A tryptophan in a loop, flanked by leucines, glycines and glutamates, is the landmark of the site we are looking at. It belongs to our target, a bacterial protein of the metallopeptidase family.

The target's sequence is: MPHPKLLRLAETEVERARGQLPEEVRAASEECLVTYEDIEDALEEDDELPDDLLGLFEGYNRMDPLPAGPADMPRIRLFLDNLWDYASGDEHQYRKEVRVTWLHELGHYLGWGEEEIEALGLG

Our starting minibinder, 91 residues long, is: MSKVLESLKELFIELLEKDVTDAEEISKRVVKAIKKFDPDDWSEQEQNQLILVKFLLKKMRGSSAEEIKKNMKEAIKILEGMIEEQKKEEQ

Every structure and binding effect here is a computed estimate that still awaits experimental confirmation.

The binder's third helix supplies most of the starting contacts. Its Glu44, Gln47 and Asn48 gather around the target's Arg99, its Ile51, Leu52 and Phe55 around the target's Val25, and its Lys54 and Lys58 against that tryptophan, Trp112. Each step modifies the running best, initially this design.

We begin with L52A and F55R. Computationally, this binder compares very unfavorably with the running best. The binder's Leu52 and Phe55 ordinarily cover the target's Val25 and its neighbors. The variant has no reliable placement, so we can only infer that shrinking one and charging the other removes too much hydrophobic surface.

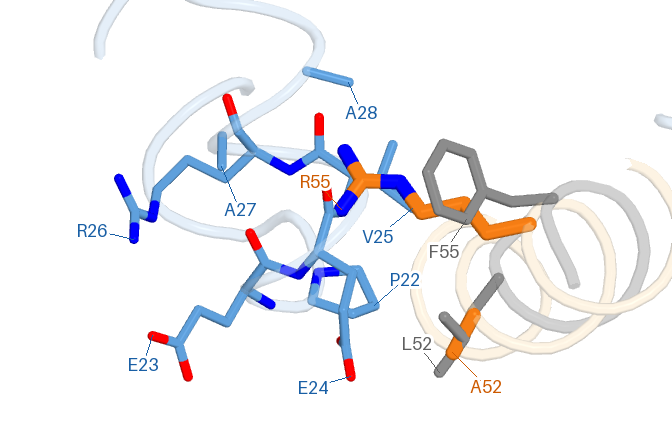
L52A and F55R, overlaid on the earlier pose near Pro22, Val25 and Ala28, with old side chains gray, new ones orange and target residues blue. Throughout, dashed lines are the polar contacts of just the one model drawn; the text counts only contacts that most of the models share.

When K54R and F55N are introduced, predicted binding declines. The binder's Arg54 keeps lysine's contacts, including the salt bridge to the target's Glu116. Asn55, however, reaches only Val25 of the target, where phenylalanine also spanned Glu24, Ala28, Arg62 and Leu110. The missing ring is the likelier cause.

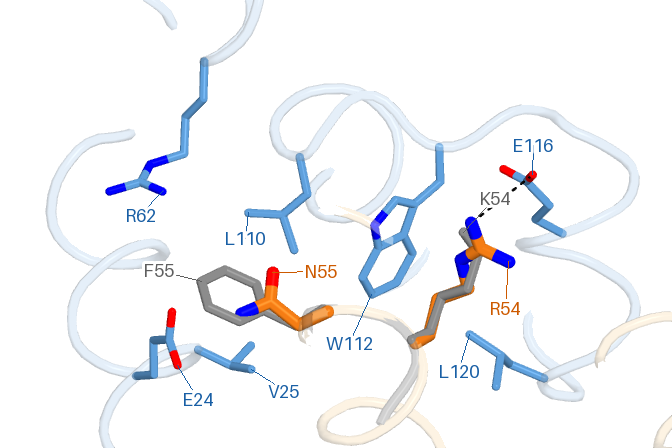
K54R and F55N beside the target's Val25, Leu110, Trp112 and Glu116.

Adding W42F and L50K should make binding much weaker. The binder's Trp42 normally rests on the target's Leu120, which Leu50 just grazes. A smaller ring or a new charge might disturb that nonpolar corner, but no dependable pose emerges to tell us.

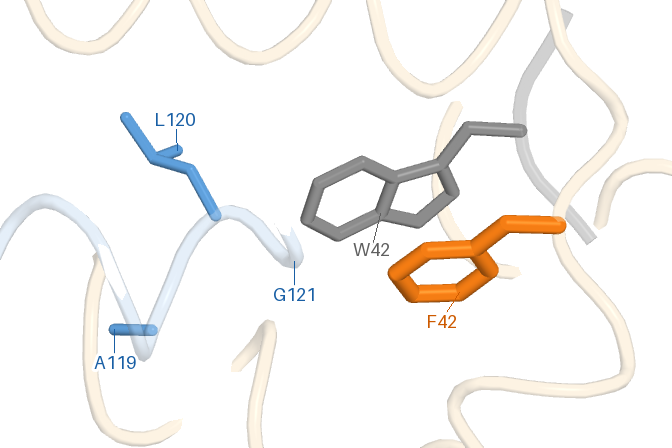
W42F near the target's Ala119, Leu120 and Gly121.

For L50R with I51Y, the model reports severely impaired binding and cannot settle on a placement. The binder's Ile51 had nestled among the target's Val25, Leu103 and Leu122. Tyrosine may be too bulky there, although the charge at position 50 could also matter.

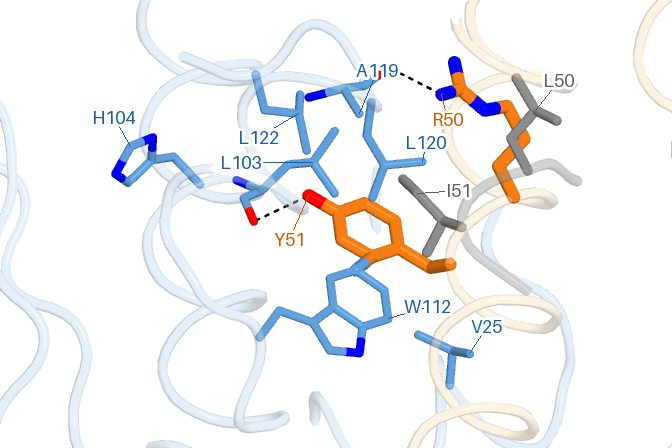
L50R and I51Y with the target's Val25, Leu103, Leu120 and Leu122.

With P39L and Q47A, predicted target engagement is greatly reduced, and the pose is again uncertain. The binder's Pro39 lay against the target's Gly121, while Gln47 hydrogen-bonded to Arg99 and the backbone of Leu120 and Gly121. Alanine's side chain cannot make those bonds, and losing proline may loosen the binder's loop.

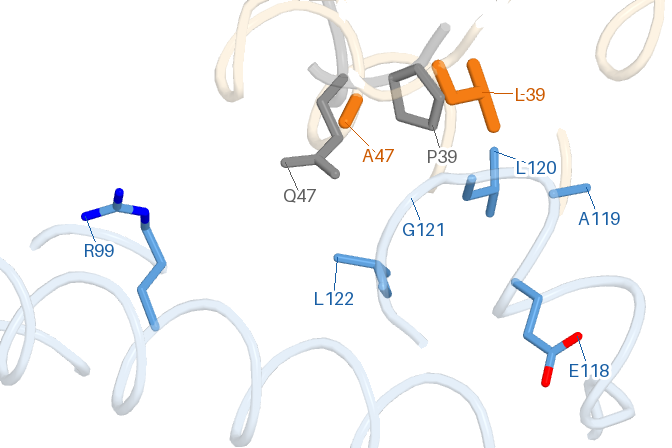
P39L and Q47A near the target's Arg99, Leu120 and Gly121.

Computationally, the binder carrying K58Q binds more favorably than the running best. Gln58 stays against the target's Met63 but gives up lysine's contacts with Gly111 and Trp112, including a backbone hydrogen bond. The binder's Ile51 now reaches Trp112. These contacts do not clearly explain the gain, but this lone substitution earns the credit and is carried forward.

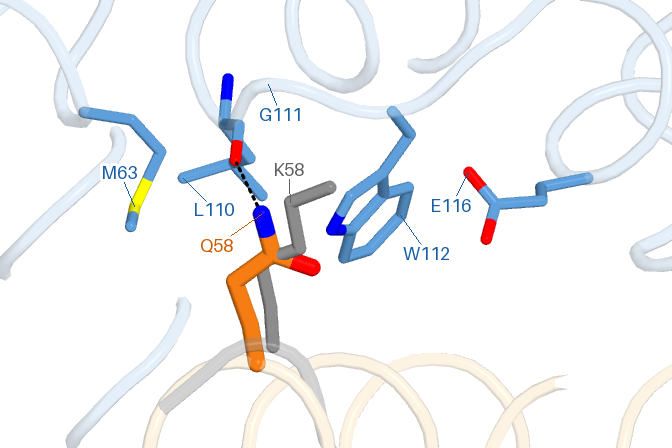
K58Q beside the target's Met63, Gly111 and Trp112.

When we introduce S27E and Q47M, modelled binding declines sharply. The binder's Met47 touches the target's Gly121 and Leu122 but loses glutamine's hydrogen bonds. Meanwhile, Glu27 puts a negative charge near the target's Glu116, which serine only brushed. Either could be costly.

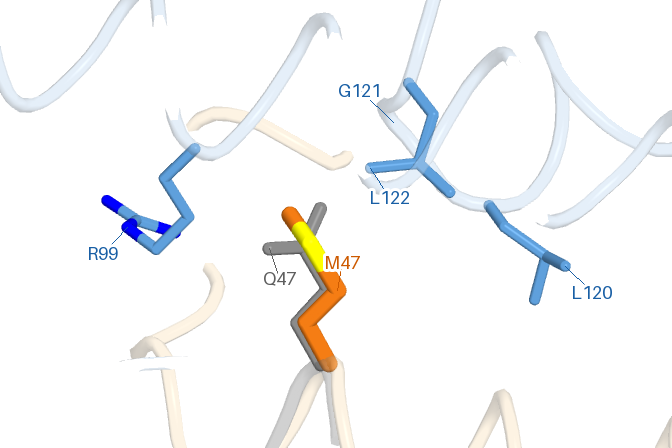
Q47M among the target's Arg99, Leu120, Gly121 and Leu122.

Adding F55D and Q58Y should weaken binding. The binder's Asp55 forms a salt bridge with the target's Arg62, and Tyr58 spreads from Met63 onto Gly111 and Trp112. That sounds attractive, yet it apparently cannot repay the loss of phenylalanine's packing around Val25.

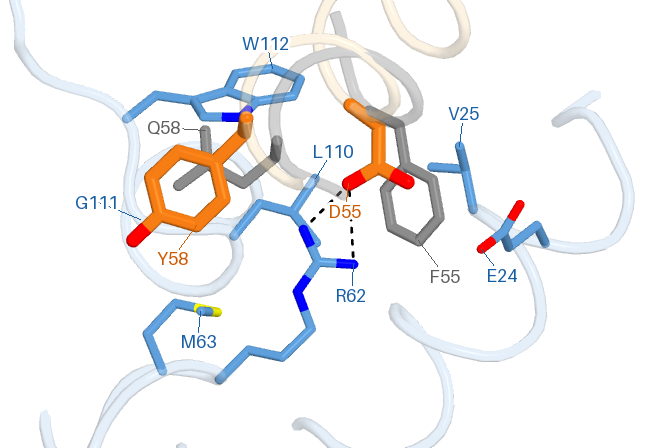
F55D and Q58Y with the target's Val25, Arg62, Met63 and Trp112.

The model's answer for I51W with Q58M is heavily impaired binding, with no trustworthy pose. In the running best, Ile51 fits among the target's Val25, Trp112 and Leu122, and Gln58 touches Met63. As with tyrosine, a large ring at 51 may crowd its pocket, though neither substitution is tested alone.

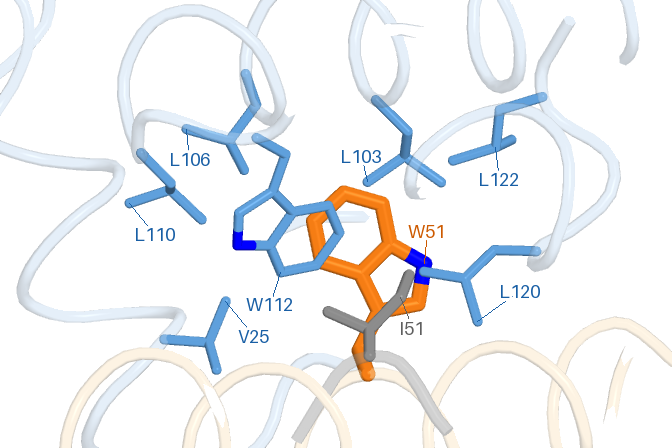
I51W amid the target's Val25, Leu103, Trp112 and Leu122.

With I34L and K54M, predicted engagement improves. The binder's Leu34 keeps isoleucine's contact with the target's Ala119. Met54 still lies along Trp112, Glu116 and Leu120, and although lysine's salt bridge disappears, the binder's Arg61 now pairs with Glu116. Its Ile51 also gains the target's Leu103 and Leu120. An uncharged chain plausibly suits this largely greasy patch, but the substitutions share the credit, and we keep both.

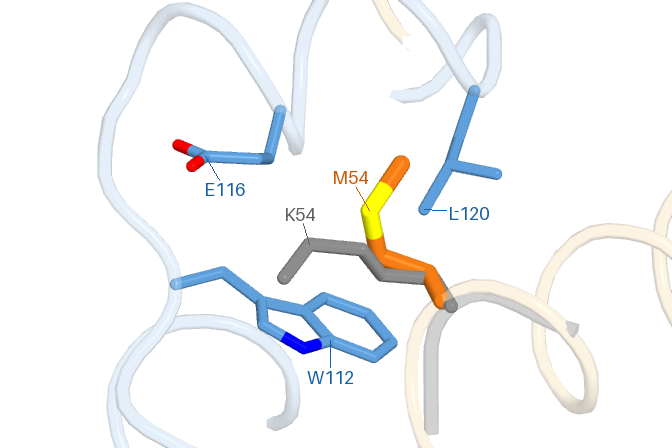
K54M against the target's Trp112, Glu116 and Leu120.

Computationally, the binder with R61Y binds comparably to the running best. Tyr61 forfeits the salt bridge to the target's Glu116 and merely skims Met63. Perhaps to compensate, the binder's Gln58 hydrogen-bonds to Trp112 and its Lys59 pairs with Glu24. We stay with arginine.

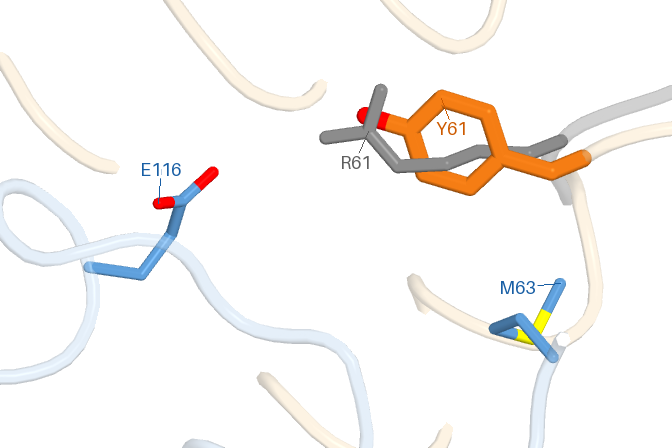
R61Y near the target's Met63 and Glu116.

When L52H and M82Q go in, predicted binding improves. Leu52 of the running best touches only the target's Pro22, whereas histidine also reaches Val25 and Glu24, hydrogen-bonding to the latter. The binder's Lys59 pairs with Glu24 too. Position 82 has no lasting target contact before or after, so a polar ring at this partly charged edge is the likelier explanation. Both substitutions join the running best.

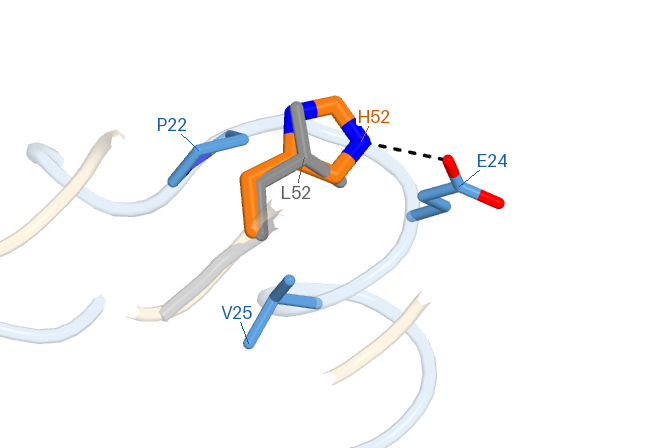
L52H beside the target's Pro22, Glu24 and Val25.

Adding L34W and R61K should make binding weaker. The binder's Trp34 extends from the target's Ala119 to Leu120 and gains a backbone hydrogen bond. But Lys61 lacks arginine's salt bridge to Glu116, and the binder's Ser27 and Val31 lose that glutamate too. Since losing the bridge was tolerated earlier, I suspect the bulky tryptophan displaces its neighbors.

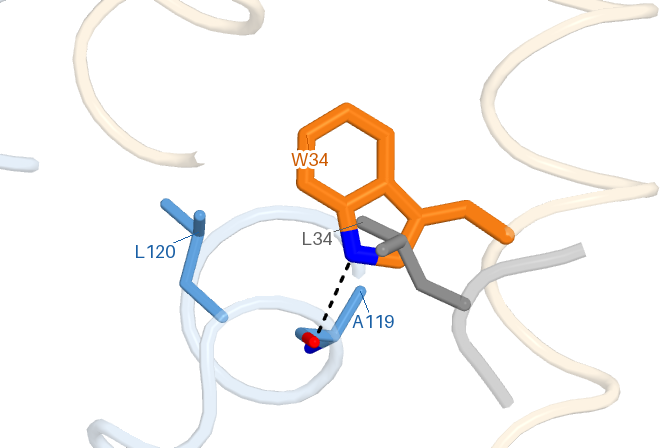
L34W next to the target's Ala119 and Leu120.

For F55Q with L56A, the model gives impaired binding. The binder's Gln55 retains only the target's Val25, and Ala56 drops leucine's faint contact with Glu24. The binder's His52 also loses its hold on Glu24. Once more, a polar chain seems a poor stand-in for phenylalanine.

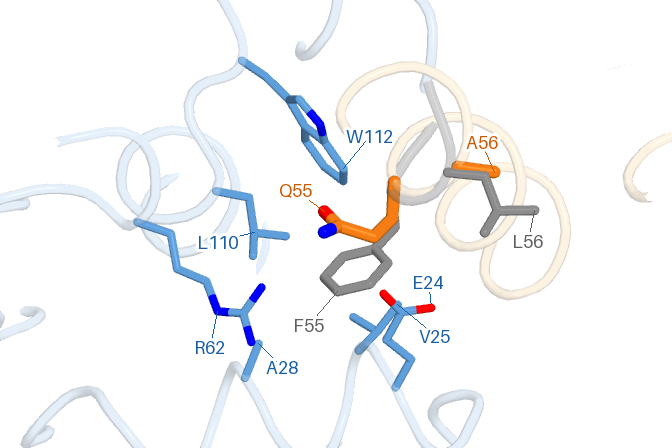
F55Q and L56A near the target's Glu24, Val25, Ala28 and Leu110.

With L34E and L50F, predicted engagement falls steeply. Like the leucines they replace, Glu34 touches the target's Ala119 and Phe50 hardly reaches Leu120. Elsewhere, the binder's Ile51 loses Leu122, its His52 loses Val25, and its Glu74 comes near the target's like-charged Glu24. The binder may have shifted, but the local contacts don't explain so large a drop.

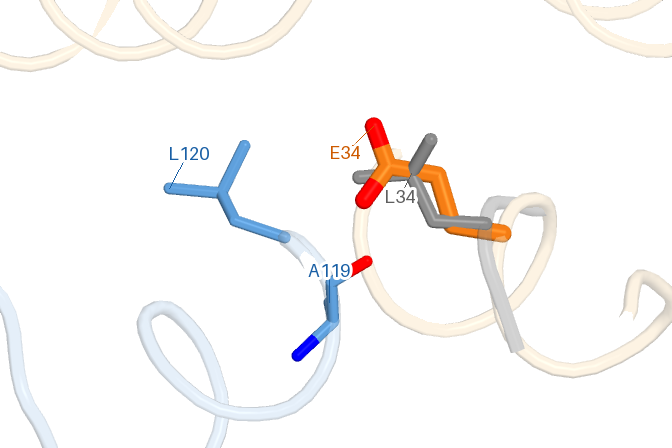
L34E by the target's Ala119 and Leu120.

Computationally, the binder carrying K35R and K59E is on a par with the running best. Arg35 loses lysine's salt bridge to the target's Glu115. Position 59 switches partners, from the target's Glu24 to Arg62, which the binder's Phe55 now also touches. These ion pairs seem negotiable, and neither substitution is kept.

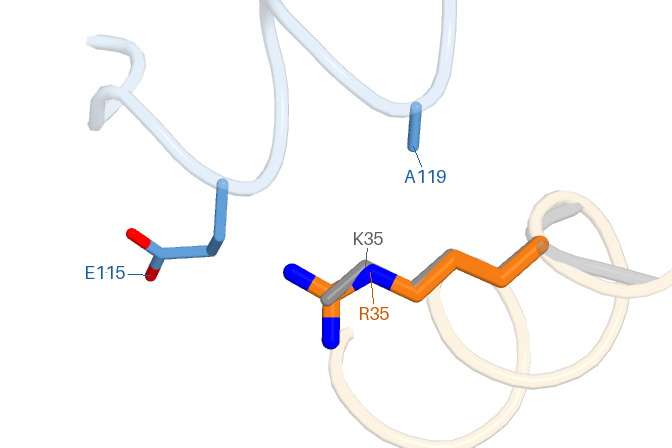
K35R near the target's Glu115 and Ala119.

The best design overall therefore carries I34L, L52H, K54M, K58Q and M82Q. It is predicted to bind far better than the starting design, with a confidently modelled interface.

Its sequence is: MSKVLESLKELFIELLEKDVTDAEEISKRVVKALKKFDPDDWSEQEQNQLIHVMFLLQKMRGSSAEEIKKNMKEAIKILEGQIEEQKKEEQ

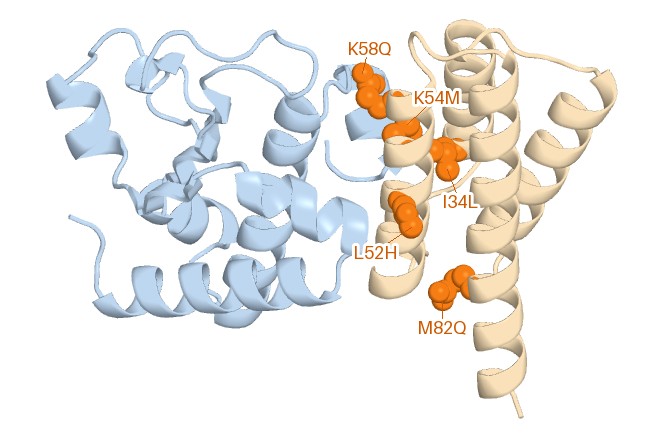
The final complex, with the target pale blue, the binder pale orange and side chains that differ from the start as orange spheres.

So what does this target want? Remembering that most substitutions came in pairs, the predictions favor a hydrophobic center on the binder: a compact branched chain at 51 among the target's Val25, Leu103, Leu120 and Leu122, phenylalanine at 55 over Val25, Ala28 and Leu110, and methionine at 54 along Trp112. Leu34, Pro39 and Trp42 of the binder cover the target's stretch from Ala119 to Gly121.

Around that center, they favor well-placed polar groups: Glu44, Gln47 and Asn48 facing the target's Arg99, histidine at 52 for its Glu24, and glutamine rather than lysine at 58. Salt bridges from binder positions 35, 59 and 61 appear adaptable.

The predictions argue against large rings at 51, polar or charged replacements at 55, and losing the hydrogen bonds at 47. They also counsel caution with bulk or charge at 34 and 50, and with an acid at 27, beside the target's Glu116.